Interviewer: A phenylalanine on one strand of the target lies among side chains from both a strand and a helix of the binder. The target is a NIPSNAP domain-containing protein from a Gemmatimonadota bacterium: MMFRIRRYQVVPSKTEAFNDFFLTRLFPVQKRYGARLVGRFQTDDGLQIMAVWVYRSFDHYREVQSLVAEDADSIAAQEYRRQELDPLFTETDESFMTSTVPMALTELSHLEA

The starting design is a 93-residue minibinder: MVEELKEKEFKLSENTSVRIKIFRVEVGKDEYTKVAVISVEEEEESGEKKKFQAIFDEEEDSEKLKKLIEYLEKVKKISYDDLKELMLAMAAQ

The predicted pose of the binder on its target:
């Protein structure tokens, strides 16, 4: 399995707009083509956002992104962002990783009493 | 299309609350998934508010979300920071 980490430094006052854009326009297209959202998180001030996705492999990731790039909803979403929402970020970052933690170490995530 | 299906709020102290909203999200022609948006808020004595938000694919994480809800229904007290750690730990599975 391969993880894709996206990090964003969000323009002050744009956090809600970015969260709405993610939910309504970004996530649906990514999910459509097989990207699996692990989770999306923000800092207390909302100015830093991290999204974690998982893929079977880097080749799977590339296949998904190729399909997303040609998707009409994705193209429209990017145009909407450029015309109506930008600037959303001052900086973005992307990393590709494998887990160094065995799944059994996540006791809190099981929420057992 | 995105439609809010349900909302649950947990008042965990005078100052700390958790709100869970479940949305139905159209991902293709006649294909839908569910997304959970979890907001953790704490109001400090100064009146300043801290807010943490996490978003999960409810379809993929339904059992983890069910366990989270069951825990929140039973917990007597939990801090804002512990709630943030819990949301991050859910992602690590």
């Amino acid at each position: 399995m391969m993880f894709r980490i996206r990090r964003y430094q969000v323009v002050p006052s744009k956090t809600e707009a970015f969260n709405d854009f993610f939910l309504t326009r970004l996530f649906p297209v990514q999910k459509r083509y097989g990207a699996r959202l692990v989770g999306r998180f923000q800092t207390d001030d909302g100015l830093q956002i991290m999204a974690v996705w998982v893929y079977r492999s880097f080749d799977h990731y590339r296949e998904v992104q190729s399909l997303v790039a040609e998707d009409a909803d994705s193209i429209a979403a990017q145009e909407y962002r450029r015309q109506e929402l930008d600037p959303l970020f001052t900086e973005t970052d992307e990393s590709f990783m494998t887990s160094t933690v065995p799944m059994a170490l996540t006791e809190l995530s099981h929420l057992e009493a | 299309m995105v439609e809010e299906l349900k909302e649950k709020e947990f008042k965990l102290s005078e100052n700390t609350s958790v709100r869970i909203k479940i949305f139905r999200v159209e991902v293709g022609k006649d294909e839908y998934t569910k997304v959970a948006v979890i907001s953790v808020e704490e109001e400090e004595e100064s009146g300043e508010k801290k807010k943490f938000q996490a978003i999960f694919d409810e379809e993929e994480d339904s059992e983890k979300l069910k366990k989270l809800i069951e825990y929140l229904e039973k917990v007597k007290k939990i801090s804002y920071d512990d709630l943030k750690e819990l949301m991050l730990a859910m992602a690590a599975q």

How do they meet?

Designer: That phenylalanine is target F41, and its strand pairs with the binder's fourth strand. Nearby, the binder's sheet covers a target helix bearing L23, F27 and K31. All structures here are modelled, and the binding effects are calculated from them, not measured.

Interviewer: Each step mutates the parent sequence, the best binder so far. What does F23L/V27E/T33W do?

Designer: Binder F23 rests on target L23, V27 on target P28 and K31, and T33 on target F27 and K31. The variant is predicted to bind much more weakly. No reliable complex emerges, so I can only suspect that the changes in size and charge spoil the fit over the helix.

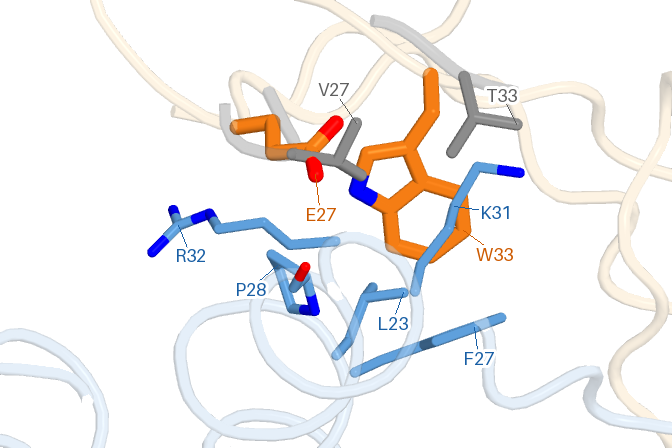
Binder T33W and V27E, with old side chains gray and new ones orange, near target L23, F27, P28 and K31 in blue. Only one of the repeated predictions is pictured each time, with dashes for its possible hydrogen bonds; a bond that most other predictions lack is treated as absent in the text.

Interviewer: And V2N/L86M/Q93R?

Designer: V2, on the binder's first strand, touches target L23 and T24. Binder L86 meets target L111, and the terminal Q93 grazes target M103 and T106. This step is expected to reduce affinity. M86 keeps its contact and R93 stays peripheral, but N2 loses target L23, suggesting that a polar amide covers that leucine poorly.

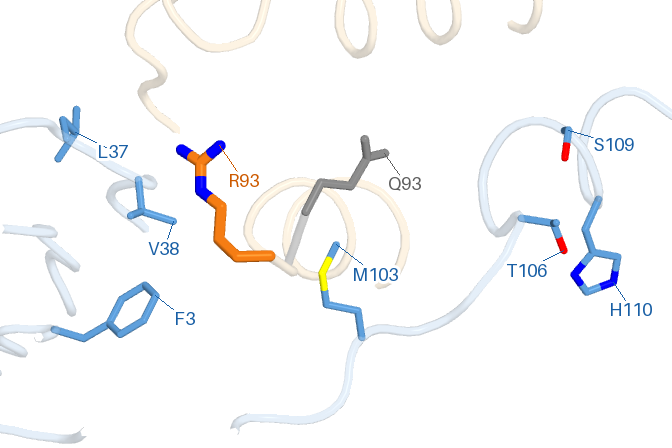
Binder Q93R near target V38, M103 and T106.

Interviewer: What about V27I/Q53K/D61A?

Designer: Binder V27 sits against the target helix, Q53 on the pairing strand hydrogen-bonds to target N19, and D61 brushes target V38. The calculation favors this variant, which becomes the parent sequence. I27 keeps the same neighbors, A61 has no lasting contact, and K53 trades N19 for a salt bridge to target E16. That charge pair may help, but its effect isn't isolated.

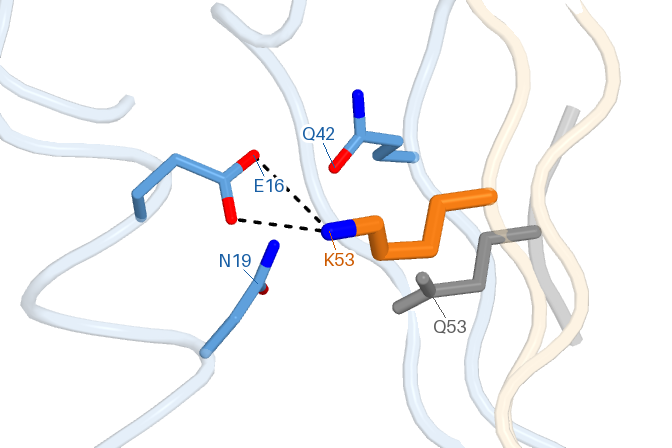
Binder Q53K with target E16, N19 and Q42.

Interviewer: How does E60L/Y71L/D81E fare?

Designer: E60, in the binder's first helix, forms salt bridges with target K31 and R36, while Y71 and D81 have no regular target partner. The result is predicted to bind more tightly and is carried forward. L60 lies against target R36 and V38, so nonpolar contact may compensate for the lost bridges. The gain comes despite binder E81 approaching the target's similarly acidic D44 and E112.

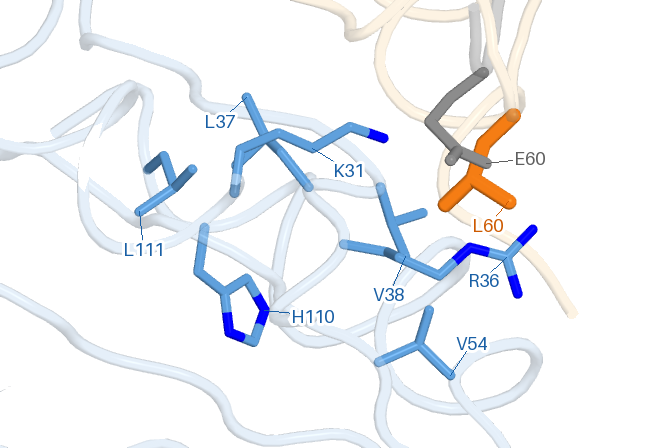
Binder E60L beside target K31, R36 and V38.

Interviewer: What happens with S46N/L83I/Q93N?

Designer: Binder S46 and L83 are off the interface. In this parent sequence, Q93 touches target F3 and makes backbone hydrogen bonds with target S99 and T100. Predicted affinity is essentially unchanged, so the parent stays. N93 settles against target P102 instead, hinting that the tail's exact placement matters little.

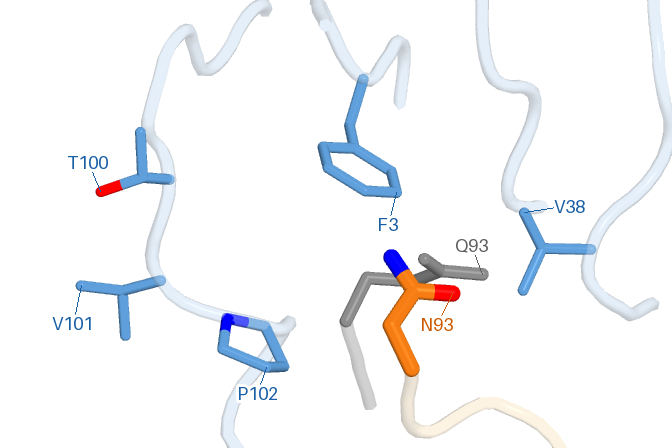
Binder Q93N near target F3, T100 and P102.

Interviewer: And A54Q/I55D/E59Y?

Designer: On the pairing strand, binder A54 touches target F41, and I55 meets target F22 and R40. Binder E59 bridges to target K31. The step is strongly disfavored by the calculation. D55 keeps the backbone pairing and gains a salt bridge to R40, but leaves F22, while Y59 only skims K31. Q54 still touches F41, yet binder F52 and F56 lose it. A new charge pair probably cannot repay so much lost packing.

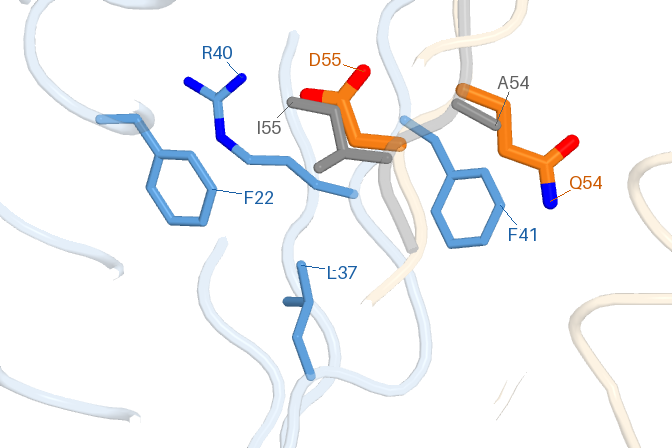
Binder I55D and A54Q with target F22, R40 and F41.

Interviewer: What of S46N/S62L/Q93N?

Designer: Neither binder serine engages the target, and Q93 lies by target F3, S99 and T100. The calculation has no real preference, and the parent sequence stands. N46 and L62 remain unengaged, while N93 now brushes target A104 and L105, again suggesting an adaptable tail.

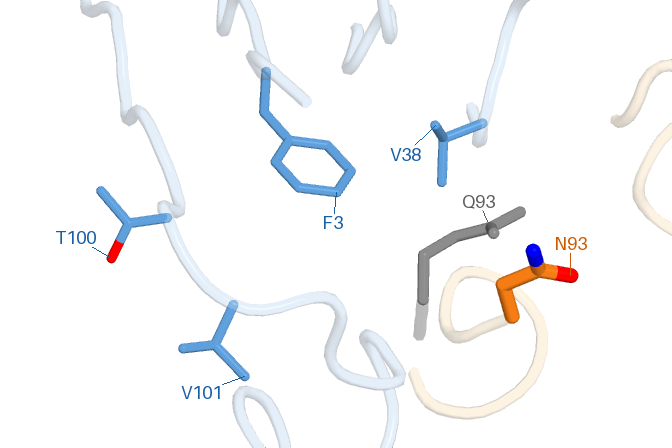
Binder Q93N with target F3, V38, T100 and V101.

Interviewer: Take E42K/E58M/L83I.

Designer: These sit in the binder's third strand, first helix and second helix, none in sustained contact with the target. Together the mutations are expected to enhance affinity, and they join the parent sequence. The new side chains also stay off the target, so contacts don't explain the gain.

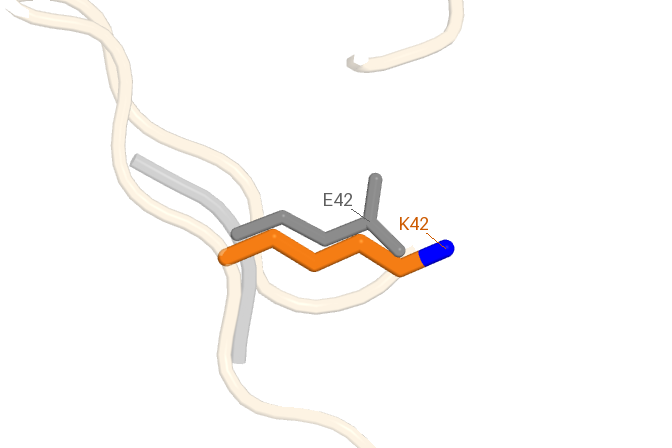
Binder E42K, with no target residue close enough to draw.

Interviewer: What does V35P/D57N/A91D give?

Designer: Binder V35 covers target L23 and F27, D57 touches F27 and pairs with target K31, and A91 lies against target F41. Binding is predicted to be far weaker, and the binder has no dependable placement. Proline could disrupt the third strand, asparagine removes a complementary charge, and aspartate puts a charge beside an aromatic ring. Any of these might be responsible.

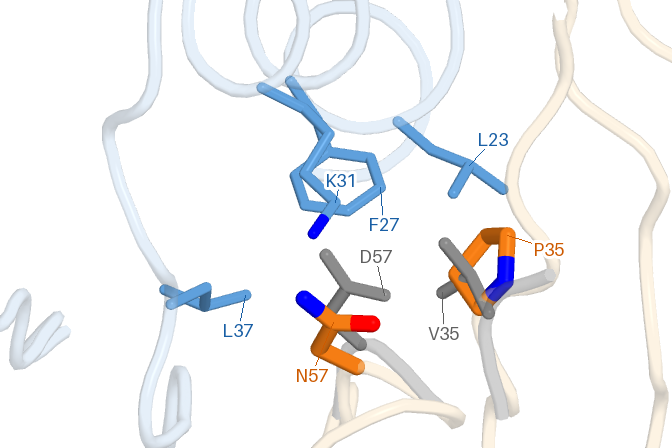
Binder D57N and V35P near target L23, F27 and K31.

Interviewer: And K53D/E85W/L88G?

Designer: Binder K53 pairs with target E16. In the second helix, E85 has no target partner, while L88 contacts target F41 and L108. This variant is predicted to bind more weakly. D53 retains its backbone bond to target Q42 but loses the salt bridge, and W85 finds no partner. G88 hardly reaches F41, and glycine can also loosen a helix, so it may share the cost with D53.

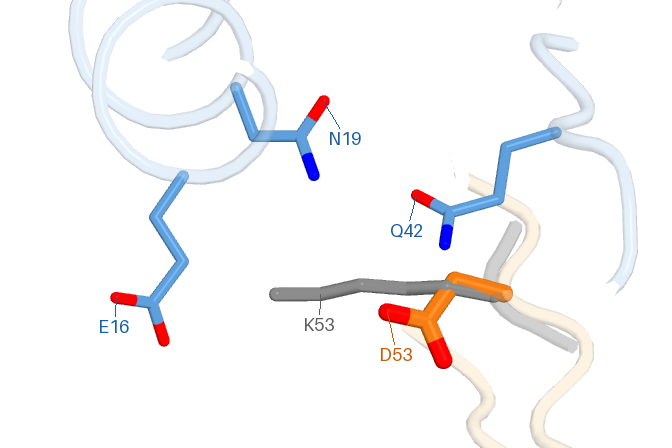
Binder K53D beside target E16, N19 and Q42.

Interviewer: How about I55D/F56V/E59Y?

Designer: Binder I55 rests against target F22 and R40, F56 against target G39 and F41, and E59 pairs with target K31. The mutations are expected to reduce affinity sharply. There is no trustworthy complex to inspect. I55D and E59Y also appear together in an earlier large drop, which casts suspicion on the pair without separating them.

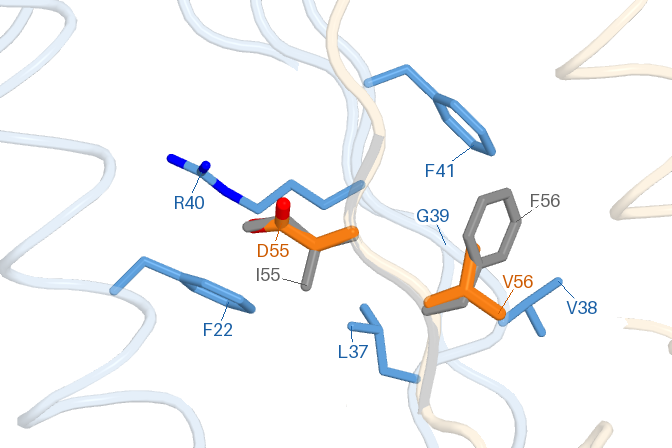
Binder I55D and F56V with target F22, G39, R40 and F41.

Interviewer: What comes of K8Y/K53Q/L60E?

Designer: Binder K8 is off the interface, K53 pairs with target E16, and L60 touches target R36 and V38. Computed binding stays about level, and the parent sequence is kept. Y8 makes no lasting contact, Q53 regains target N19, and E60 bridges to R36. Restoring these starting residues costs little here, so their earlier companions may have supplied the gains, unless effects cancel in this step.

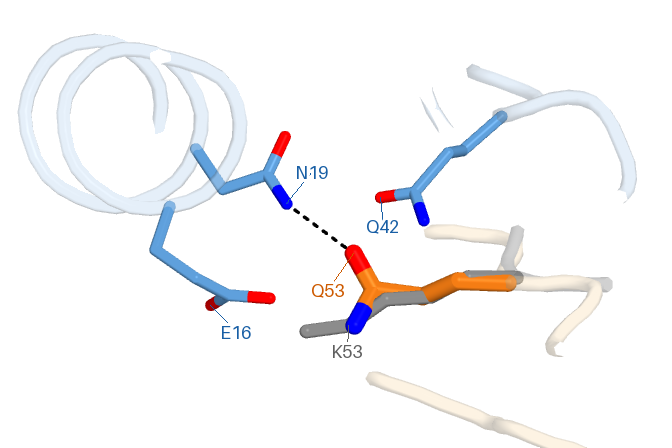
Binder K53Q near target E16, N19 and Q42.

Interviewer: And T33D/F52L/L60H?

Designer: Binder T33 touches target F27 and K31, F52 lies on target F41 and Q42, and L60 meets target R36 and V38. The calculation heavily disfavors this combination. D33 gains a salt bridge to K31 and H60 a hydrogen bond to R36, but the mutated positions give up F27, F41 and V38. Binder L88 also leaves target L108. Polar bonds seem a poor exchange for packing against the aromatic rings.

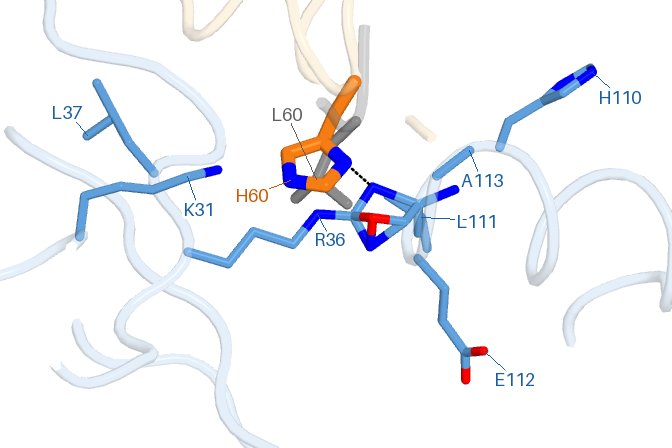
Binder L60H with target K31, R36 and L37.

Interviewer: What about E59R/L60E/K84Q?

Designer: Binder E59 pairs with target K31, K84 pairs with target D44, and L60 leans on target R36 and V38. Much weaker binding is predicted. R59 puts a positive charge near K31, and Q84 lets go of D44. Binder Y80 loses its packing against D44, and binder K51 its bridge to target E16. Since L60E is tolerated in an earlier step, the other mutations are likelier causes.

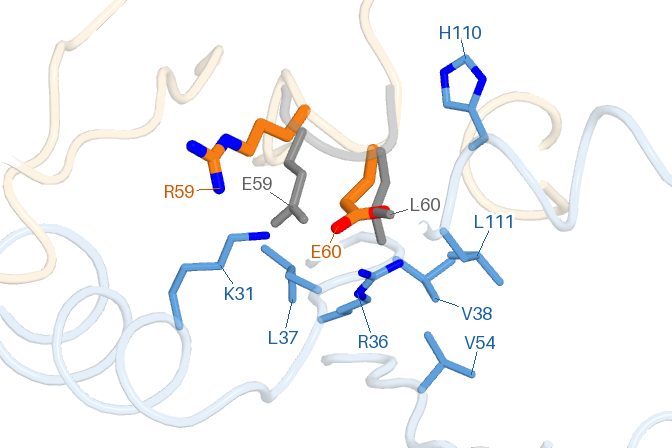
Binder L60E and E59R near target K31, R36 and V38.

Interviewer: How does F52S/E59W/Y80N do?

Designer: Binder F52 contacts target F41 and Q42, E59 pairs with target K31, and Y80 hydrogen-bonds to target D44. This is expected to reduce affinity greatly. The binder shifts: S52 loses F41, W59 lies against target R36, and N80 disengages. The bridges to target E16 disappear too. Removing the aromatic side chains and the acid may together unseat the binder.

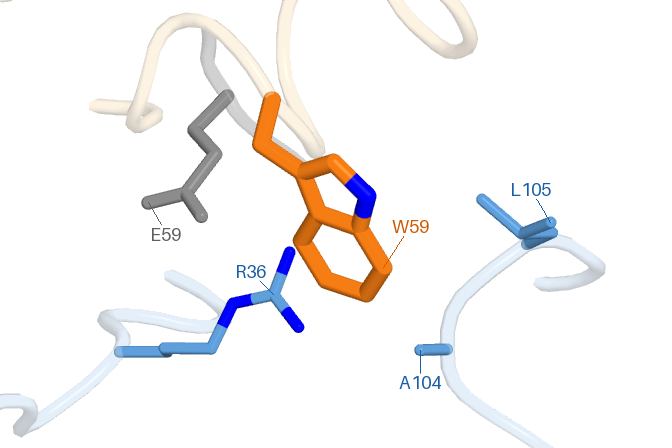
Binder E59W, with the old binder laid onto the new pose, near target R36, A104 and L105.

Interviewer: And I27R/V35S/K53N?

Designer: Binder I27 touches target K31 and has a backbone hydrogen bond to target R32. V35 covers target L23 and F27, and K53 pairs with target E16. The variant is predicted to bind far more weakly. R27 brings like charge to K31, S35 loses L23, and N53 loses the bridge. Binder D57 and E59 gain contacts, but repulsion and poorer nonpolar cover plausibly outweigh them.

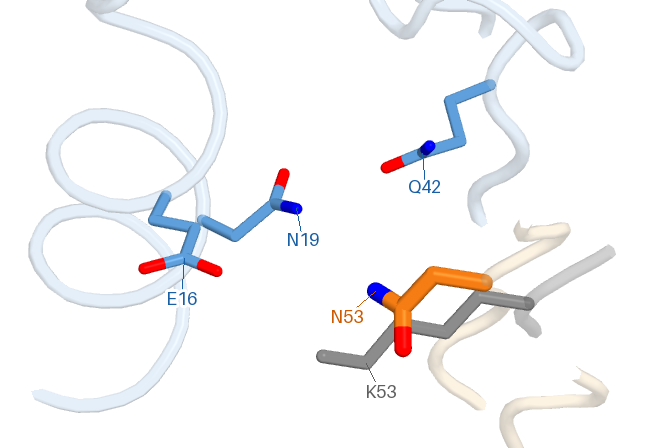
Binder K53N with target E16, N19 and Q42.

Interviewer: Which design comes out best overall?

Designer: The one carrying V27I/Q53K/D61A, E60L/Y71L/D81E and E42K/E58M/L83I. Its interface is confidently modelled, and it is predicted to bind much more tightly than the start: MVEELKEKEFKLSENTSVRIKIFRVEIGKDEYTKVAVISVEKEEESGEKKKFKAIFDMELASEKLKKLIELLEKVKKISYEDIKELMLAMAAQ

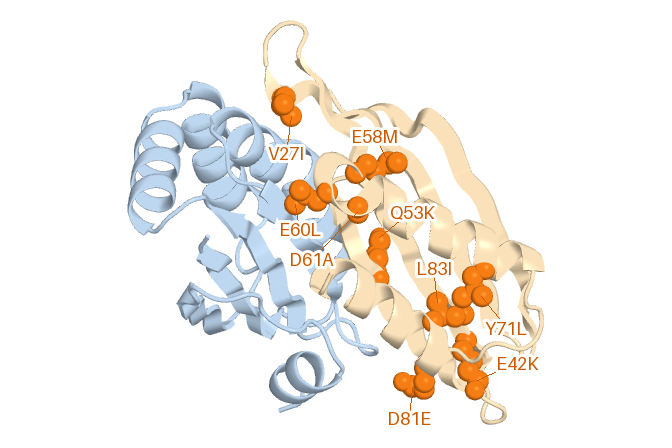
The final complex, with the target pale blue, the binder pale orange and side chains that differ from the start as orange spheres.

Interviewer: So what does this target want from a binder?

Designer: Mutations come in groups, so preferences at single positions are inferences. The predictions favor a strand paired with the backbone of target R40 and Q42, with hydrophobic binder I55 against target F22. Around target F41, they favor aromatic F52 and F56 and aliphatic A54, L88 and A91. Over the target helix, they favor uncharged, largely nonpolar side chains at binder positions 2, 23, 27, 33 and 35.

They also favor acidic binder D57 and E59 by target K31, and Y80 and basic K84 by target D44. Binder position 53 appears to accept lysine or glutamine, 60 leucine or glutamate, and 93 glutamine or asparagine. The calculations argue against positive charge near target K31, proline in the contacting sheet, glycine in the contacting helix, and giving up hydrophobic packing for a new salt bridge.